Side-chain swaps in a minibinder against a MarR family regulator

A tryptophan flanked by small aliphatic and hydroxyl-bearing side chains marks the binding site on this target, a MarR family DNA-binding transcriptional regulator from Thermomonosporaceae. All structures and binding outcomes described here were predicted, and none was tested by experiment.

Target sequence: MGNFGIDDLKLYGPMEEWPVGRLFAAASRLAGPVVWRIVEKHGISPAGYFLLRLLIVEDGLRPGEVAKRLHVTPATVTSVVDTLERNGHVRREPSYRDRRGVMLRITDSGRELLAEKAEPIGRDLGRLYDVADPEDVEAVRRFLLRLIQRLENYPHDNDLHDDNDDDEEAEGDGA

Starting binder, 66 residues: NDDARADDQLFRLNYIARQDPGDDAEEYLRYVARHGSPRFAALAQELLDSGNPAEFARIFDRFEAQ

The two are predicted to dock like this:
């Protein structure tokens, strides 16, 4: 079986009978490409958009921190930052806490680009997820908040993933 | 902008290879193999030929090291 995981969905029977965790995982896998497409349709690079959105919330992040937040490699972040800097939307500044490090800052031009794009994109994303009946919204909110808290507290340095024997198995089942 | 388009392809390929391919990953890889720059098209084709998500991160990391 060399397929990318679509066959797993077919093996588990009708989705109406799936556990909630499997439904959440399936929805997450479907959502990514759709969100990407929504951003693209508004005429802005999705990679650039997600990086700028991160910096508007957490200005002054280091490239490695951006890579962790966006779930891509530092080399990929460097490529996106180079493009955004060339276009005047991001600048690199020396880090005062790390003599060799840089911090990434959004510029006024980057803020203007986001001000143009963020509201219509946010509206379309809001509509994408607006699928719950009103009486269910609070239950869904409660489930997601509890799940986020559990995932944020999930052990990162347990014995099984320390530099023990044969440490190539770093696959988590979460997310 | 060609740089932004290349960044978008790299970002998507990074995510497909190192995180979760998602349901449309094969479709996207075929699109890039046909329409992407020569470097990204070759990467996309290598991921398709492998067909094994467990190998994708290694394939992608080798590509980025070049």
């Amino acid at each position: 079986m060399g397929n990318f995981g679509i066959d797993d969905l077919k093996l588990y029977g009708p989705m109406e009978e799936w556990p909630v965790g499997r439904l959440f995982a399936a929805a997450s896998r479907l959502a990514g490409p759709v969100v990407w497409r929504i951003v693209e349709k508004h005429g802005i690079s999705p990679a650039g958009y997600f990086l700028l959105r991160l910096l508007i919330v957490e200005d002054g992040l280091r490239p490695g921190e951006v890579a962790k937040r966006l779930h891509v490699t530092p080399a990929t972040v460097t490529s996106v930052v180079d493009t955004l800097e060339r276009n005047g939307h991001v600048r690199r500044e020396p880090s005062y806490r790390d003599r060799r490090g840089v911090m990434l800052r959004i510029t006024d031009s980057g803020r203007e680009l986001l001000a143009e794009k963020a509201e219509p994109i946010g509206r379309d994303l809001g509509r994408l997820y607006d699928v719950a009946d009103p009486e269910d919204v609070e239950a869904v909110r409660r489930f997601l908040l509890r799940l986020i808290q559990r995932l944020e507290n999930y052990p990162h340095d347990n014995d099984l993933h320390d530099d023990n024997d044969d440490d190539e198995e770093a696959e988590g089942d979460g997310a | 902008n060609d740089d932004a388009r290349a960044d978008d392809q790299l970002f998507r390929l990074n995510y497909i290879a190192r995180q979760d391919p998602g349901d449309d990953a094969e479709e996207y890889l075929r699109y890039v193999a046909r329409h992407g720059s020569p470097r990204f098209a070759a990467l996309a084709q290598e991921l398709l030929d492998s067909g094994n998500p467990a190998e994708f991160a290694r394939i992608f990391d080798r590509f980025e090291a070049q």

In the starting model, the binder's first helix lay across the target's Trp36 and a stretch running from Leu70 to Arg86. The following loop reached the target's Arg29 and Pro33, while the later helices met its Phe4, Thr73 and Thr76. Each variant was built from and compared with the best design so far, called the baseline. Swaps always refer to binder positions.

(1) The first variant was p.Asp3Glu/p.Phe11Ile/p.Asp24Phe. In the first helix, Asp3 had formed a salt bridge with the target's Arg86, and Phe11 had nestled among its Trp36, Ala47, Leu70, Val72 and Thr76. Loop residue Asp24 had rested against the target's Pro33. When introduced into this binder, the swaps severely impaired predicted binding, and they were discarded. No reliable complex emerged. A shorter, branched isoleucine may have underfilled the space occupied by the ring, although the three swaps could not be separated.

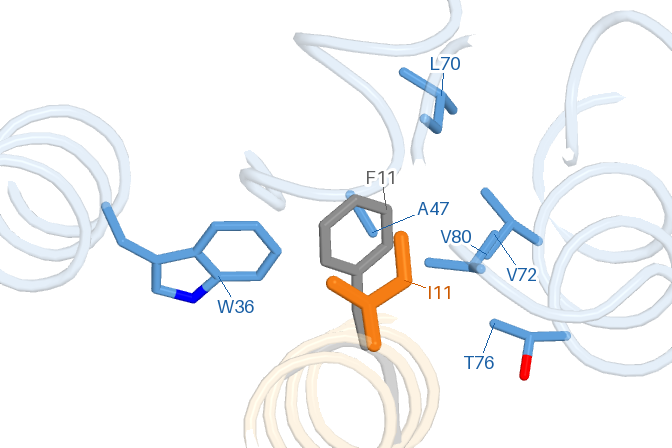
The p.Phe11Ile swap near the target's Trp36, Ala47, Leu70, Val72 and Thr76, with the old side chain in gray, the new one in orange and target residues in blue. In every panel, a dashed line is a polar contact in that particular model; the description keeps to bonds found in a majority of the models.

(2) Next came p.Asp8Val/p.Gln19Tyr/p.Glu64Phe. Asp8 had sat beside the target's Trp36, hydrogen bonding to Ser45 and the Ala47 backbone despite the like charge of nearby Glu40. Gln19 had touched the target's His71, and Glu64, in the fourth helix, had hydrogen bonded to its Thr73 and Thr76. Relative to the baseline, the modelled variant seemed to strongly disfavor complex formation and was dropped. Its placement was uncertain. Valine and phenylalanine side chains cannot replace a carboxylate's hydrogen bonds, so either could have contributed.

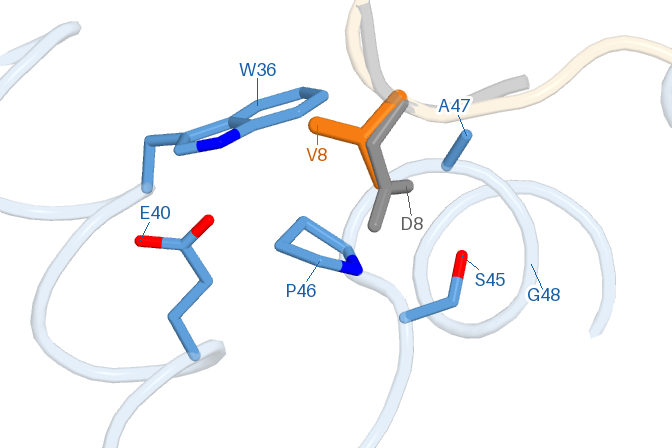
The p.Asp8Val swap, overlaid on the earlier design's pose, near the target's Trp36, Glu40, Ser45 and Ala47.

(3) In p.Tyr15Lys/p.Pro21Phe, the original tyrosine had leaned on the target's His71, while the loop proline had made no consistent target contact. The pair was a large loss for predicted binding and was not kept. The binder could not be positioned with certainty. Losing an aromatic face next to the histidine, or a proline that restrained the loop, might account for this.

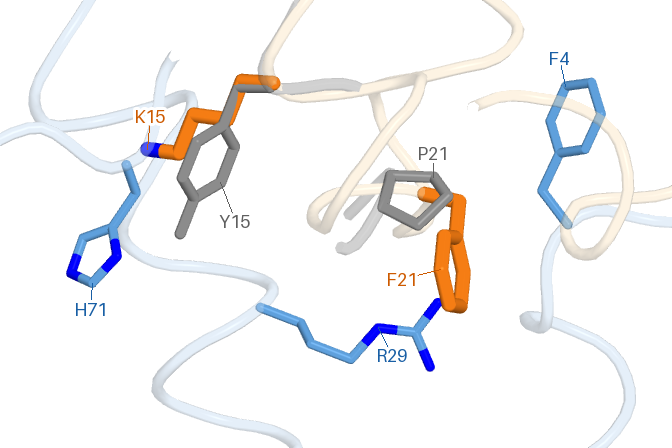
The p.Tyr15Lys/p.Pro21Phe swaps, overlaid on the earlier design's pose, with the target's Phe4, Arg29 and His71.

(4) The p.Asp3Asn/p.Gly51Thr swaps replaced the salt-bridge partner of the target's Arg86 and a loop glycine that had grazed its Phe4. Modelled in complex with the target, this variant was seemingly a weaker binder, so the baseline stood. Asn3 only brushed Thr83 and Arg86, and Thr51 had no lasting contact. The target's Phe4 gained the binder's Pro21 as a neighbor but lost Pro53, and the binder's Glu64 shifted its packing from Thr73 to Ala75. Removing the charge opposite Arg86 was a plausible cause, though threonine may also have strained the loop.

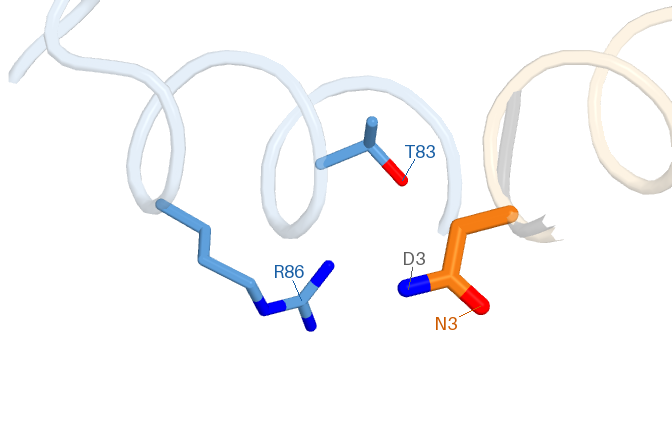
The p.Asp3Asn swap beside the target's Thr83 and Arg86.

(5) The single swap p.Glu64Lys reversed the charge of a residue that had hydrogen bonded to the target's Thr73 and to the side chain and backbone of Thr76. With the binder modified in this way, its computed affinity fell sharply, and the swap was rejected. No dependable pose was found. Glutamate accepts hydrogen bonds, whereas a charged lysine only donates them, which suggested that this threonine-rich patch preferred an acceptor.

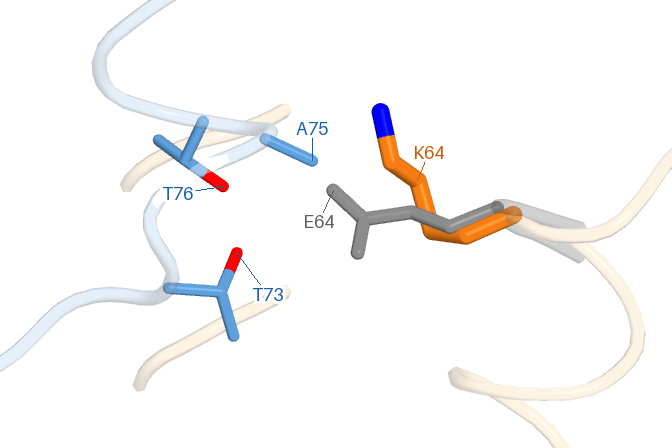
The p.Glu64Lys swap beside the target's Thr73, Ala75 and Thr76.

(6) In the same helix, p.Asp61Ser replaced a residue in only glancing contact with the target's Thr73. When introduced, it had essentially no effect on predicted binding and was not adopted. Ser61 made no consistent contact, while the binder's Asn14 gained a hydrogen bond to the Thr73 backbone. Position 61 was probably too peripheral for its charge to matter much.

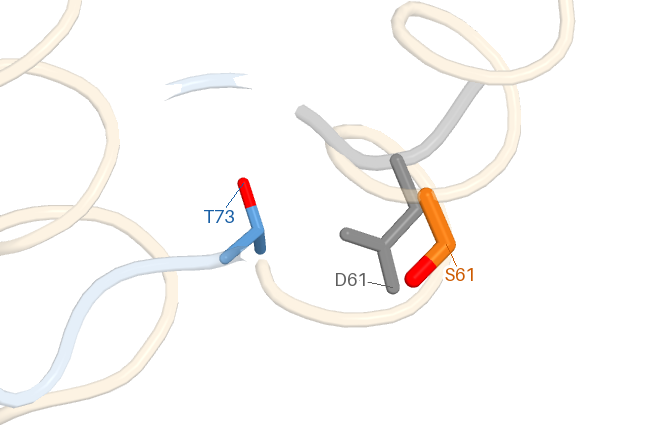
The p.Asp61Ser swap near the target's Thr73.

(7) At the end of the first helix, p.Gln19Asn shortened a side chain that had lain against the target's His71. Relative to the baseline, it seemed to favor complex formation in the model, and it became the new baseline. Asn19 formed a hydrogen bond to the His71 backbone. With one methylene fewer, the amide was probably better placed to meet the main chain of this target loop.

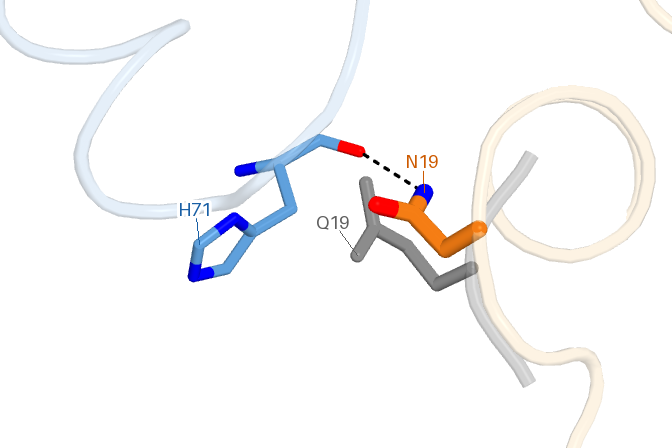
The p.Gln19Asn swap beside the target's His71.

(8) The next variant was p.Arg12Glu/p.Asp24Ser/p.Glu64Thr. Arg12 had lain against the target's Trp36. In the current baseline, Asp24 touched the target's Pro33 and paired with its Arg37, and Glu64 still bonded to both threonines. The combination was a heavy loss for computed binding and was set aside. It gave no trustworthy complex. Each swap offered a possible explanation: glutamate lacks arginine's affinity for an aromatic face, serine cannot form a salt bridge, and threonine has less reach than glutamate.

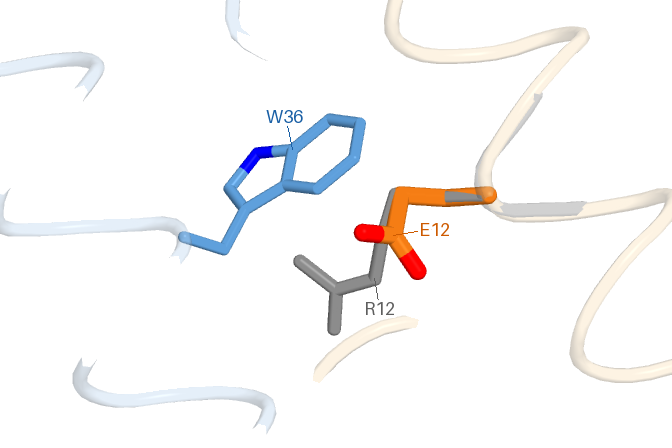
The p.Arg12Glu swap, overlaid on the earlier design's pose, beside the target's Trp36.

(9) Two aspartates changed in p.Asp8Ser/p.Asp20Met. Asp8 had bonded to the target's Ser45 and Ala47 backbone, and loop residue Asp20 had formed a salt bridge with its Arg29. The modelled variant was seemingly a much weaker binder and was not retained. Its binding mode was unresolved. Serine may have been too short to reproduce the bonds of Asp8, consistent with the earlier valine variant, but neither variant isolated that position.

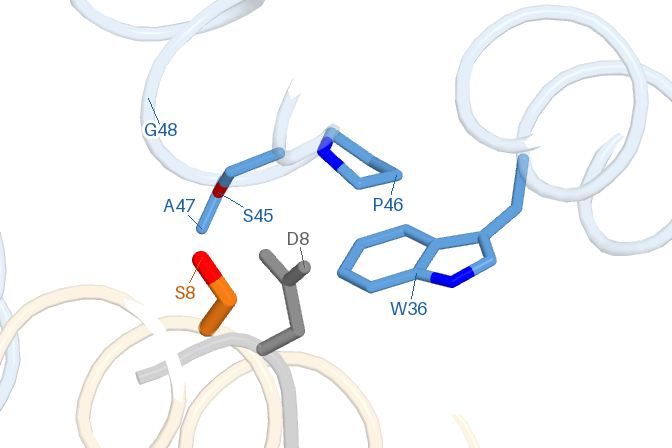
The p.Asp8Ser swap, overlaid on the earlier design's pose, near the target's Trp36, Ser45, Ala47 and Gly48.

(10) The p.Phe11Lys/p.Arg12Asp swaps altered neighboring residues that had both contacted the target's Trp36, with Phe11 also reaching Ala47, Leu70, Val72 and Thr76. Through this modification, predicted affinity dropped steeply, leaving the baseline unchanged. No credible pose remained. Lysine would bring a charge into a largely nonpolar pocket, and aspartate would cover little of the tryptophan ring, so both swaps were suspect.

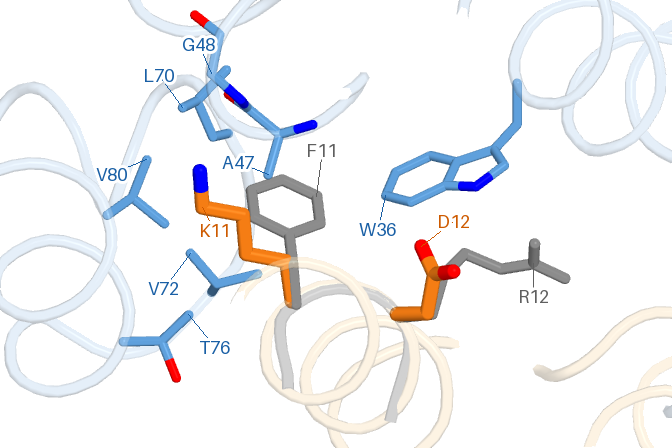
The p.Phe11Lys/p.Arg12Asp swaps, overlaid on the earlier design's pose, near the target's Trp36, Ala47, Leu70, Val72 and Thr76.

(11) In the fourth helix, p.Phe60Pro replaced a ring that had only skimmed the target's Thr73 and Thr76. Once introduced, it greatly impaired predicted binding and was discarded. The complex could not be modelled reliably. Such light contacts hardly explained the result. More likely, proline, which lacks a backbone amide hydrogen, disturbed the helix carrying Glu64.

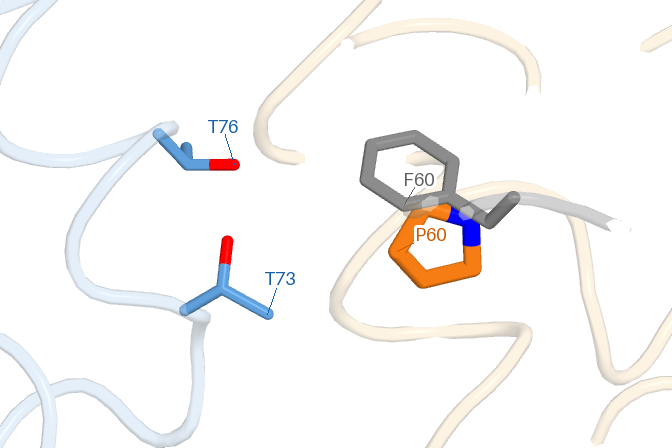
The p.Phe60Pro swap near the target's Thr73 and Thr76.

(12) The following variant was p.Arg18Tyr/p.Asp20Gly/p.Leu47Met. Arg18 had touched the target's Thr73, Asp20 had paired with its Arg29, and Leu47, in the third helix, had made no regular target contact. Relative to the baseline, the swaps seemed to favor the predicted complex, and all were carried forward. Tyr18 rested on Thr73, while Gly20 and Met47 had no persistent contacts. The binder's Asn14 gained a bond to the Thr73 backbone, and Glu64 lost its bonds to Thr76. The tyrosine ring may have suited the threonine, or glycine may have relaxed the loop, but no swap could be credited alone. The Arg29 salt bridge was evidently dispensable in this combination.

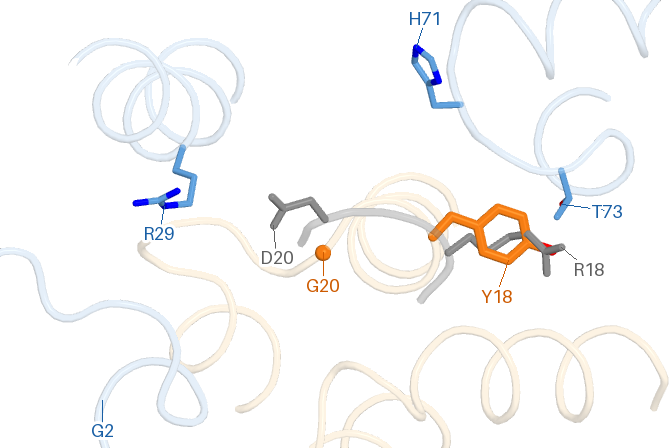
The p.Arg18Tyr/p.Asp20Gly swaps with the target's Arg29, His71 and Thr73.

(13) Near the start of the first helix, p.Ala4Glu enlarged a residue that had scarcely reached the target's Ser45 and Thr83. The swap was approximately binding-neutral in the prediction and was not adopted. Glu4 settled against Ser45 without forming a hydrogen bond or salt bridge. The site apparently had room for a longer side chain but offered little in return.

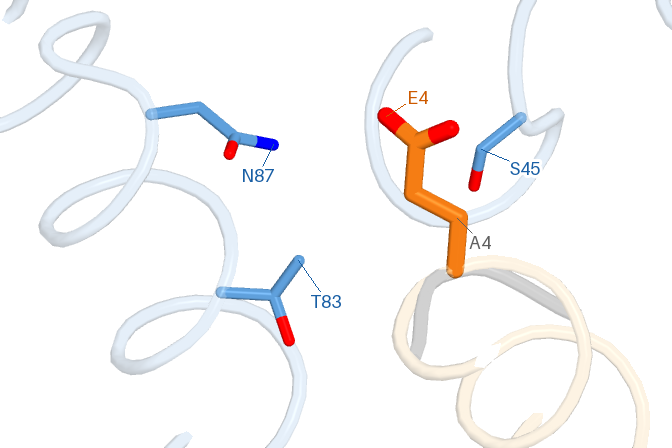
The p.Ala4Glu swap near the target's Ser45, Thr83 and Asn87.

(14) The p.Tyr18Phe/p.Asp24Glu swaps removed a hydroxyl from the ring on the target's Thr73 and lengthened the acid that met its Pro33 and Arg37. Modelled with the target, the variant was seemingly a far weaker binder and was rejected. Both new residues nevertheless kept their predecessors' contacts, including the salt bridge. The binder's Asp23 gained contact with the target's Ile6, Glu64 lost contact with Ala75, and Arg12 no longer sat near the like-charged Arg37. These small shifts did not explain so large an effect.

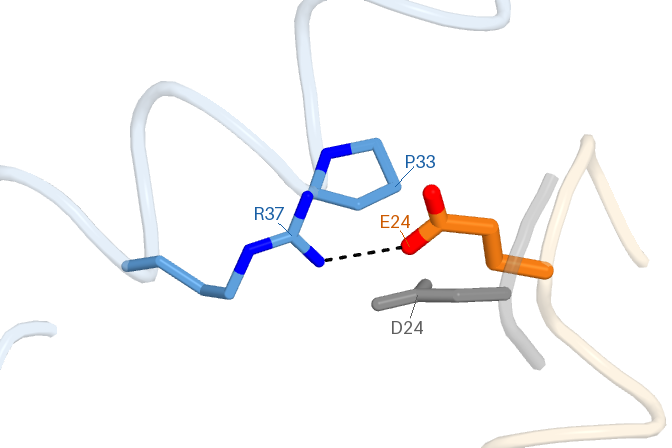
The p.Asp24Glu swap beside the target's Pro33 and Arg37.

(15) In p.Ala4Glu/p.Phe40Leu, the alanine at the fringe of the target's Ser45 and Thr83 changed together with a third-helix phenylalanine that had no sustained target contact. With this modification, predicted affinity rose, and both swaps entered the baseline. Glu4 again met Ser45, and Leu40 stayed off the interface. The binder's Glu26 gained a backbone hydrogen bond with the target's Asn3, and Arg12 was no longer close to the target's Arg37. Because p.Ala4Glu alone had been neutral, the gain probably required Leu40, alone or with Glu4, perhaps through altered packing within the binder.

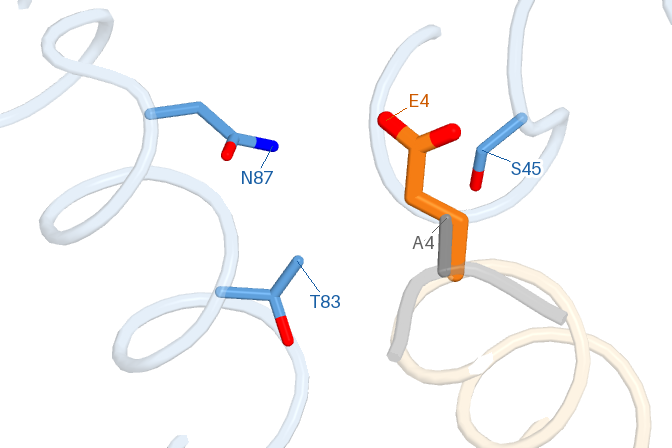
The p.Ala4Glu swap with the target's Ser45, Thr83 and Asn87.

(16) The p.Phe11Glu/p.Tyr18Phe/p.Asp24Asn swaps changed the ring in the target's Trp36 pocket, the tyrosine on its Thr73 and the partner of its Arg37. Introduced together, they drastically impaired predicted binding and were not kept. No convincing pose was obtained. A carboxylate would be costly to bury in that pocket, and asparagine could not preserve the salt bridge. Phe18 had also appeared in variant 14, so the cause remained ambiguous.

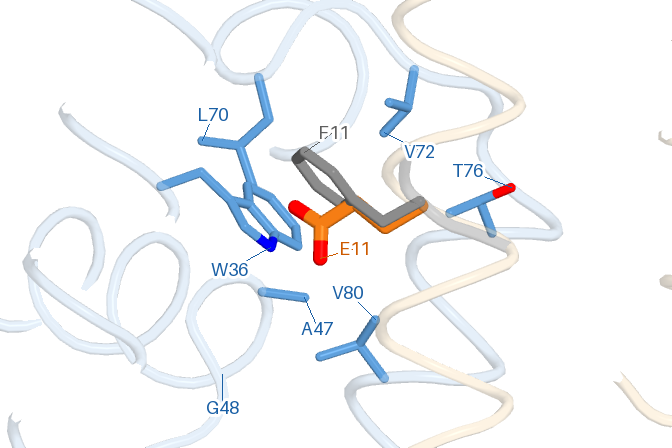
The p.Phe11Glu swap, overlaid on the earlier design's pose, near the target's Trp36, Ala47, Leu70, Val72 and Thr76.

The best design was variant 15, which carried p.Ala4Glu/p.Arg18Tyr/p.Gln19Asn/p.Asp20Gly/p.Phe40Leu/p.Leu47Met. It was predicted to bind far better than the starting design, and its interface was modelled with confidence.

Final sequence: NDDERADDQLFRLNYIAYNGPGDDAEEYLRYVARHGSPRLAALAQEMLDSGNPAEFARIFDRFEAQ

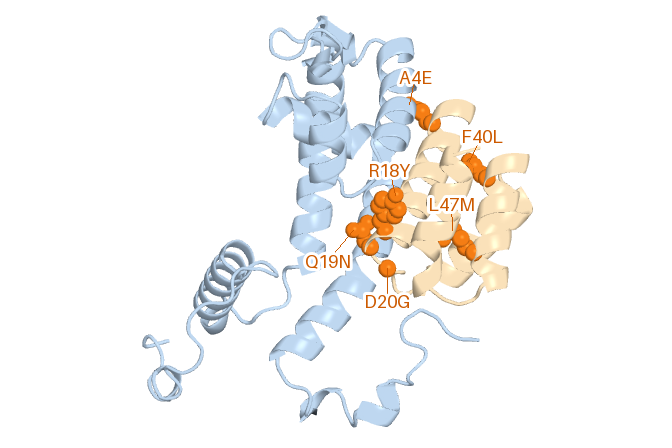
The whole final complex, with the target in pale blue, the binder in pale orange and side chains that differ from the start as orange spheres.

Overall, the predictions favored a binder helix presenting an aromatic Phe11 to the target's Trp36, Ala47, Leu70, Val72 and Thr76, with Arg12 also against the tryptophan. Acids at binder positions 3, 7 and 8 met, respectively, Arg86, the Ser79 and Thr83 hydroxyls, and Ser45 with the Ala47 backbone. The target's His71 to Thr73 loop suited rings at binder positions 15 and 18 and short amides at 14 and 19. Asp24 opposite the target's Arg37 and Glu64 beside its Thr73 completed the favored pattern. Of these choices, only Asn19 and Glu64 were supported by single swaps, and Asp7 and Asn14 were never varied.

The predictions tolerated serine at binder position 61, glutamate at 4 and, in combination, glycine at 20. They argued against lysine at 64 and proline at 60. Less directly, they disfavored replacing Phe11 with a smaller or charged residue, placing an acid at 12, or altering Asp3, Asp8, Tyr15, Tyr18 or Asp24, even where the change looked conservative.